User: The target is the TnpV protein of a Clostridiaceae bacterium: MKTLFEESDGTYKTQNNYLISDLVLSTETELSLGKYAMIHRAYLEQHKRIVDNNLLASGKLDEYLYEIEQTALVKLKNITKQIAIKQGVTELLKVKDQIQWVRLINNIKNQAEEIIFSELIYK

The starting design is a nanobody: QVQLQESGGGLVQTGGSLRLSCKASGRISNLFRMAWSRQAPGKQREFVASINWALSTTYYSGSVKGRFTVSRDNAKETVYLQMNDLKPEDSAVYYCAATSGYSFGENIEDYEYWGRGTQVTVSS

A model of the two together, with the target as the first chain:
Amino acid sequence: MKTLFEESDGTYKTQNNYLISDLVLSTETELSLGKYAMIHRAYLEQHKRIVDNNLLASGKLDEYLYEIEQTALVKLKNITKQIAIKQGVTELLKVKDQIQWVRLINNIKNQAEEIIFSELIYK
Amino acid sequence: QVQLQESGGGLVQTGGSLRLSCKASGRISNLFRMAWSRQAPGKQREFVASINWALSTTYYSGSVKGRFTVSRDNAKETVYLQMNDLKPEDSAVYYCAATSGYSFGENIEDYEYWGRGTQVTVSS
Repeated sequence: MKTLFEESDGTYKTQNNYLISDLVLSTETELSLGKYAMIHRAYLEQHKRIVDNNLLASGKLDEYLYEIEQTALVKLKNITKQIAIKQGVTELLKVKDQIQWVRLINNIKNQAEEIIFSELIYK
Repeated sequence: QVQLQESGGGLVQTGGSLRLSCKASGRISNLFRMAWSRQAPGKQREFVASINWALSTTYYSGSVKGRFTVSRDNAKETVYLQMNDLKPEDSAVYYCAATSGYSFGENIEDYEYWGRGTQVTVSS
């Protein structure tokens, strides 16, 4: 009984922090262990096993995956901004035609994400 | 596709300071990390410091932590290594390196691009 409750209490505290933090963070694009980290880890497991094993053995895997996630989020923001400037998608357009602005920005974010996958995540 | 150009090496007395520069050019928008390594005569090349290109987070080897600082100048696409409290054992050829692929920072085998090096000599 002590073992089950201690495991549940420890697991609940970790699960509770994970669940609450994940819910709060999943409504934002700045998740610490979000989409990009998870996809990259799967790639390492399938295609870069030596790298994955070295990160596991050194105890640095979580720190590395956090860095990958944060790098992807910063690159997404910067690449989206650069493409938007190049294509003339401005805050002025947002005021004049918000529906078209949203449509264009979403397309640009998809373009930026494709670049992030090819340049960072699937390497 | 990425070229790295080091500068700032030279002769300095023990306890002195020196700042190395590494200018990156070419296809630098997709860089993941840049690093400094060094090689003394008769020794293997060793990691010194690295910086994440997008986040500017830094990592240091134990032998230089607290004395060396790596930083990035966004406007010039340049990475610096500020070396303070220099010791004779810091004498080496210092190399700038970069990668667009995976790297945690300490494994020099992960770096795709290398500069030609700059000599740092610390006299007694």

How does it sit?

Advisor: It lies against a mostly helical surface. With each chain numbered sequentially, the binder's F32 in CDR1 packs against target Y64, E67, I68, T71 and L120, while R33 forms a salt bridge with E67. CDR2 covers Q70, T71 and V74, and CDR3 reaches K60, E63, Y64 and K123. All structures and binding effects here are computed, and none has been tested experimentally.

User: What does R33H/F104N do? Binder R33 pairs with target E67, and F104 rests against K60 and E63.

Advisor: The mutant is predicted to bind more weakly, so the start remains the incumbent. H33 hydrogen-bonds to E67 in place of the salt bridge, and N104 only grazes K60 and Y64. Losing either the charge or the packing could be responsible.

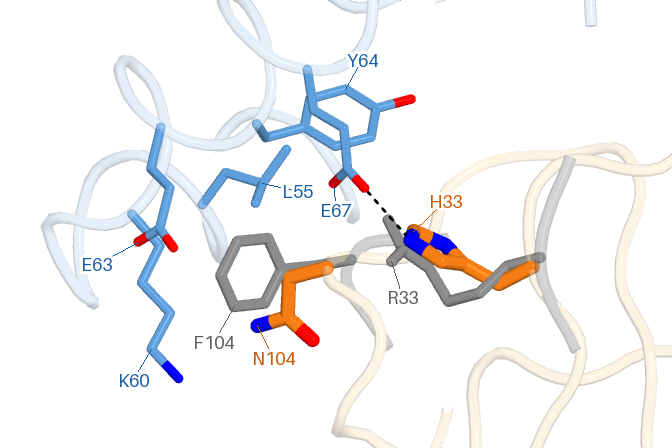
F104N and R33H near target K60, E63, Y64 and E67, with old side chains gray, new ones orange and target residues blue. Here and below, any dashes link polar atoms that lie close in one sampled model; only those that persist from model to model count as bonds in the text.

User: And L55F/G101N? The binder's L55 lies against target Q70, T71 and V74, while G101 brushes K123.

Advisor: This is a large predicted loss, and no reliable bound arrangement emerges. The ring may crowd the helix, or the loop may need glycine's flexibility.

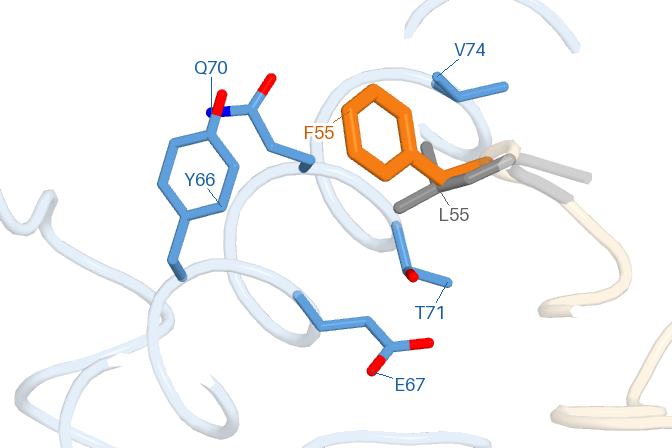
L55F beside target E67, Q70, T71 and V74.

User: What about S29R/A54D/Y102A? Binder S29 grazes target K75, A54 lightly meets T71, V74 and K75, and Y102 packs against V51 and Y64.

Advisor: Predicted binding improves, making this the incumbent. D54 settles against T71, V74 and K75, forming a salt bridge with the lysine. The backbones of binder R29 and L31 also hydrogen-bond to K75, while A102 retains the Y64 contact. Engaging K75 plausibly helps, though no single mutation can take the credit.

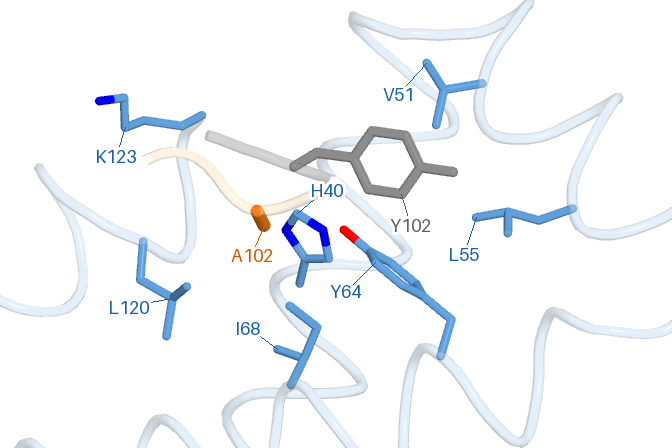
Y102A among target V51, Y64, I68 and L120.

User: How does L55D/S100N fare? Binder L55 now sits on target E67 and Q70, and S100 hydrogen-bonds to K123.

Advisor: The predicted effect is strongly negative, with the binder's placement left uncertain. Aspartate would put a negative charge near E67, and asparagine may not reproduce serine's bond.

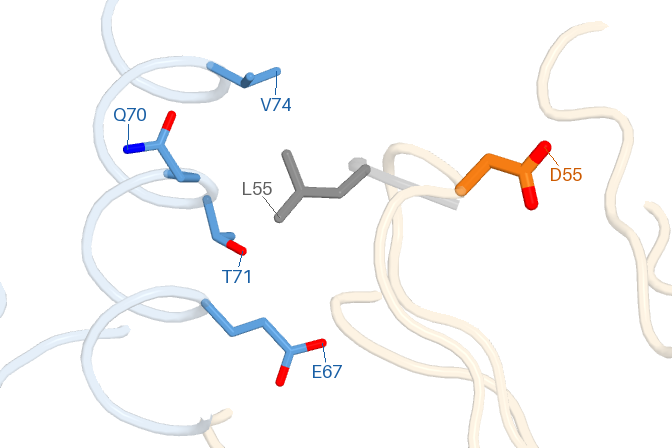
L55D, overlaid on the incumbent's pose, near target E67, Q70, T71 and V74.

User: Take R33W/D54G. These binder residues form salt bridges with target E67 and K75, respectively.

Advisor: Predicted binding falls sharply, and the complex has no dependable model. Neither replacement is charged, so losing both ion pairs is a likely cause, perhaps compounded by tryptophan's bulk.

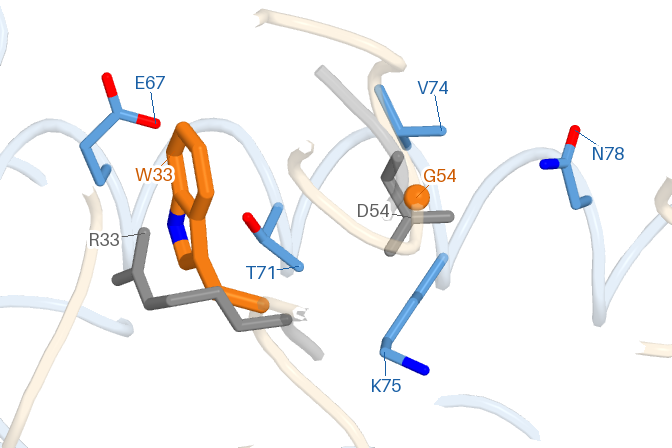
D54G and R33W with target E67, T71, V74 and K75.

User: What happens with R29E/G101S/A102V? Binder R29 bonds to target K75 through its backbone, G101 has no lasting partner, and A102 touches Y64.

Advisor: A predicted loss follows. E29 keeps the backbone bond, S101 skims K123, and V102 reaches I68 and L120 as well as Y64. The contacts do not explain the decline, although an acid at 29 may be unwelcome near target E119.

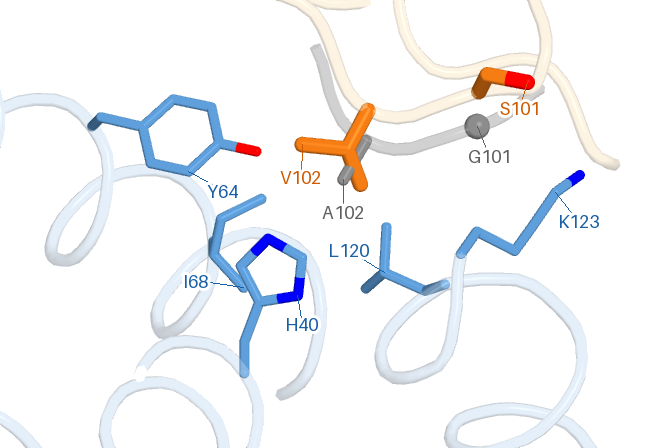
A102V and G101S near target Y64, I68, L120 and K123.

User: And D54E/S103F? Binder D54 packs against target T71, V74 and K75, pairing with the lysine's charge, while S103 hardly meets Y64.

Advisor: This mutant is predicted to bind more weakly. F103 finds V51, but E54 loses V74 and the salt bridge, and binder L31 no longer bonds to K75. The looser hold on K75 may matter, whichever mutation causes it.

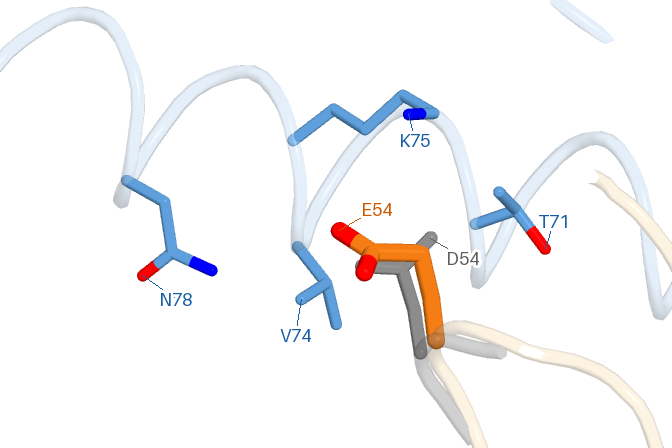
D54E beside target T71, V74, K75 and N78.

User: What of L31S/L55N? The binder's L31 backbone bonds to target K75, and its L55 rests on E67 and Q70.

Advisor: Predicted binding is greatly reduced, with no trustworthy pose. Serine could make the same backbone bond, so the cause may be lost hydrophobic bulk, either supporting CDR1 or covering the target helix.

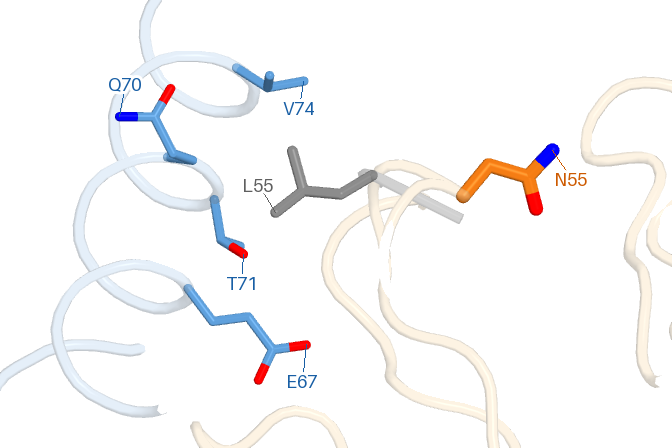
L55N, superimposed on the incumbent's pose, with target E67, Q70, T71 and V74.

User: How about R27H/N30S? Binder R27 makes only glancing contact with target E119, and N30 packs against it.

Advisor: The predicted effect is positive, and both mutations join the incumbent. H27 hydrogen-bonds to E119 while S30 maintains the packing. A well-placed hydrogen bond may be worth more than a poorly engaged charge, though the smaller serine could also contribute.

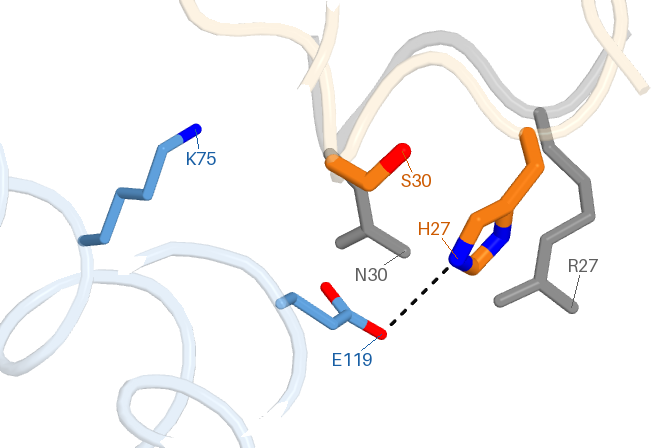
N30S and R27H near target K75 and E119.

User: What does F32Y/F104M do? Binder F32 nestles among target Y64, E67, I68, T71 and L120, and F104 lies against K60 and E63.

Advisor: It is predicted to bind more tightly and becomes the incumbent. Y32 keeps most of the ring's packing and hydrogen-bonds to E67, which binder N52 releases. M104 lies against E63 and Y64, and binder A102 gains I68. Tyrosine seems suited to this partly polar patch, and flexible methionine may fit its neighbors better.

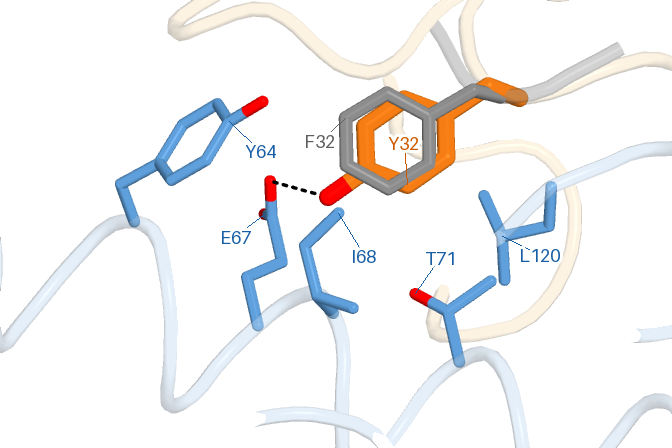
F32Y among target Y64, E67, I68, T71 and L120.

User: And W53N/L55V/Y59P? Binder W53 brushes target K75, L55 packs against Q70 and T71, and Y59 hydrogen-bonds to E63.

Advisor: The predicted loss is large, and where the binder sits becomes unclear. Proline cannot make tyrosine's bond and may distort the strand, while valine has less reach than leucine.

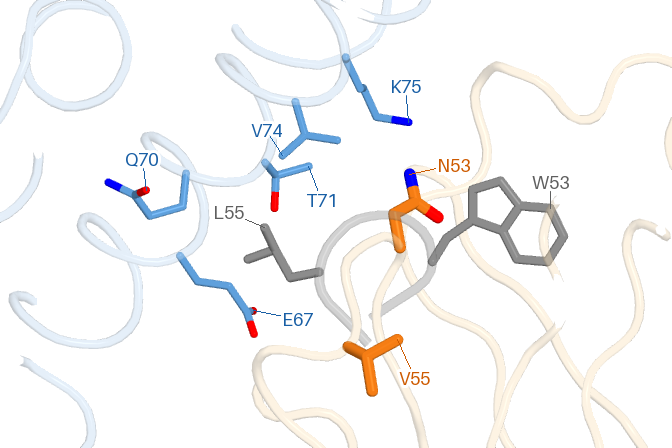
L55V and W53N, laid over the incumbent's pose, near target Q70, T71 and K75.

User: What about R29S/M104F? Besides its backbone bond to target K75, binder R29 now packs against I79 and I115 and forms a salt bridge with E119. M104 touches E63 and Y64.

Advisor: This mutant is predicted to bind much more weakly. S29 keeps only the backbone bond, and F104 contacts Y64 and the target's own L55. Since earlier incumbents accommodate F104, losing arginine's reach and charge is the likelier cause, though this remains an inference.

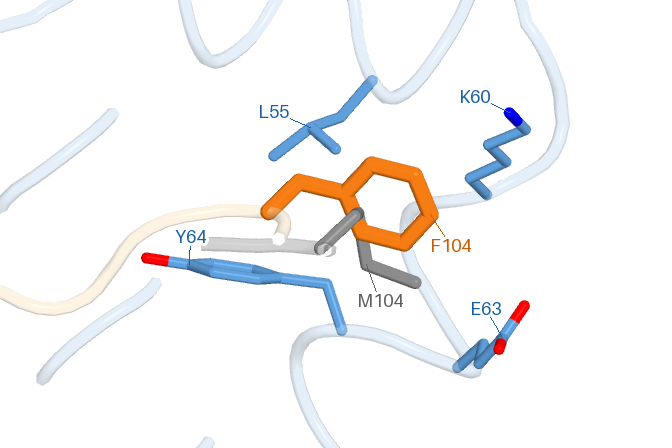
M104F near target L55, K60, E63 and Y64.

User: How does R29H/R33K fare? Binder R29 engages target K75, I79, I115 and E119, and R33 pairs with E67.

Advisor: Predicted binding drops steeply. K33 preserves the salt bridge, but H29 gives up arginine's contacts and touches Q82 instead. The bonds from binder Y59 to E63 and S100 to K123 also vanish, suggesting a wider shift across the interface.

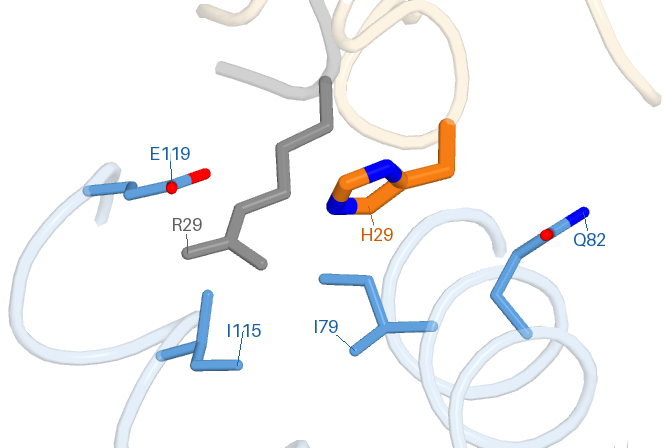
R29H with target I79, Q82, I115 and E119.

User: Take S30T/L31K/A102S. Binder S30 rests on target E119, the L31 backbone bonds to K75, and A102 packs against Y64 and I68.

Advisor: The predicted effect is strongly negative, and no convincing complex emerges. Lysine at 31 could repel K75, and serine would bring a polar group to a hydrophobic patch.

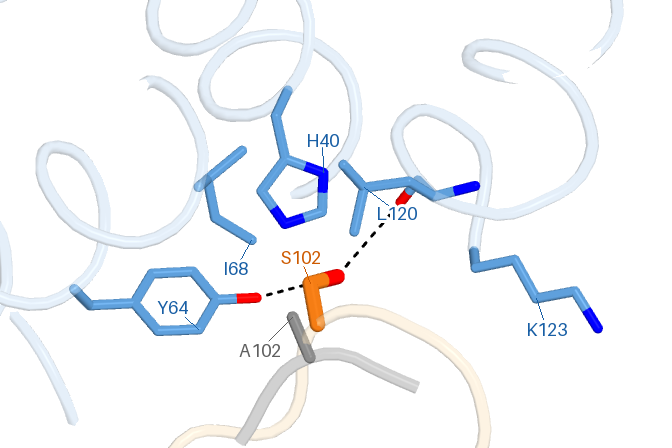
A102S near target Y64, I68 and L120.

User: And R29T/W53K/D54E? Binder R29 contacts target K75, I79, I115 and E119, W53 grazes K75, and D54 pairs with K75 while touching T71 and V74.

Advisor: Predicted binding is reduced. T29 retains just the backbone bond, and K53 finds no steady partner. E54 keeps aspartate's contacts here and adds a hydrogen bond to N78, so the missing arginine, or the new lysine near K75, may be more to blame.

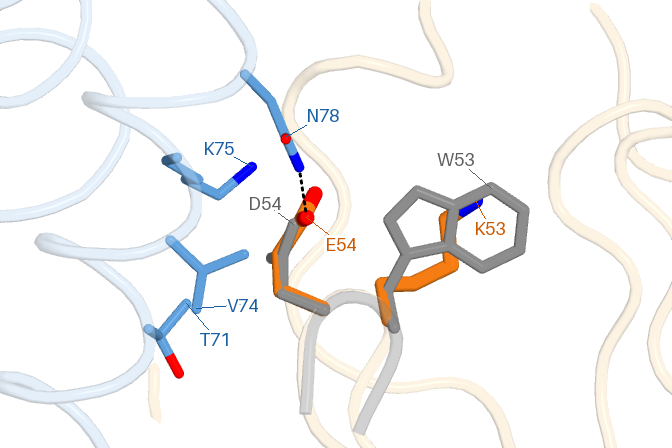
D54E and W53K beside target T71, V74, K75 and N78.

User: Which design comes out best, and what does this target want?

Advisor: The best carries R27H/S29R/N30S/F32Y/A54D/Y102A/F104M. It has a confidently modeled interface and is predicted to bind much more tightly than the start: QVQLQESGGGLVQTGGSLRLSCKASGHIRSLYRMAWSRQAPGKQREFVASINWDLSTTYYSGSVKGRFTVSRDNAKETVYLQMNDLKPEDSAVYYCAATSGASMGENIEDYEYWGRGTQVTVSS

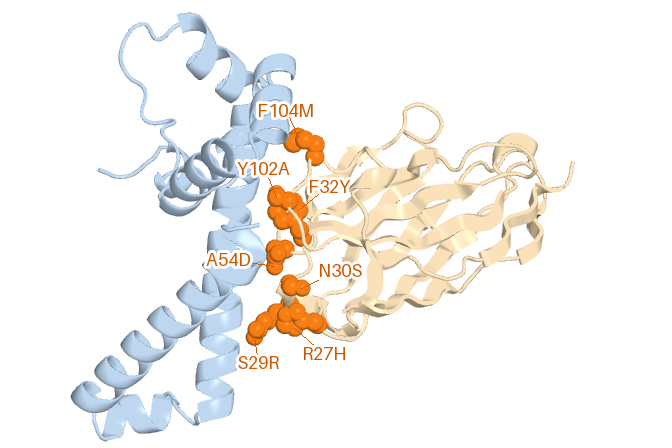
The final complex, with the target pale blue, the binder pale orange and side chains that differ from the start as orange spheres.

The predictions favor polar partners for the target's charges, arranged around a hydrophobic patch. Target E67 takes a salt bridge from binder R33 and hydrogen bonds from Y32 and T57. K75 takes a salt bridge from D54 and backbone bonds from residues 29 and 31. E119 suits a hydrogen-bonding histidine at 27 and a long, positive arginine at 29, which also covers I79 and I115. Binder Y59 and S100 supply hydrogen bonds to E63 and K123.

For packing, they favor tyrosine at binder position 32 against target I68, T71 and L120, small nonpolar alanine at 102 against Y64 and I68, flexible methionine at 104 against E63 and Y64, and leucine at 55 against Q70 and T71.

They argue against replacing the binder's R29, R33 or D54, even with a like charge at 33 or 54, and especially against changing L31 or L55, since every such mutant lacks a reliable pose. Because the mutations always come in groups, these preferences are inferred from combinations.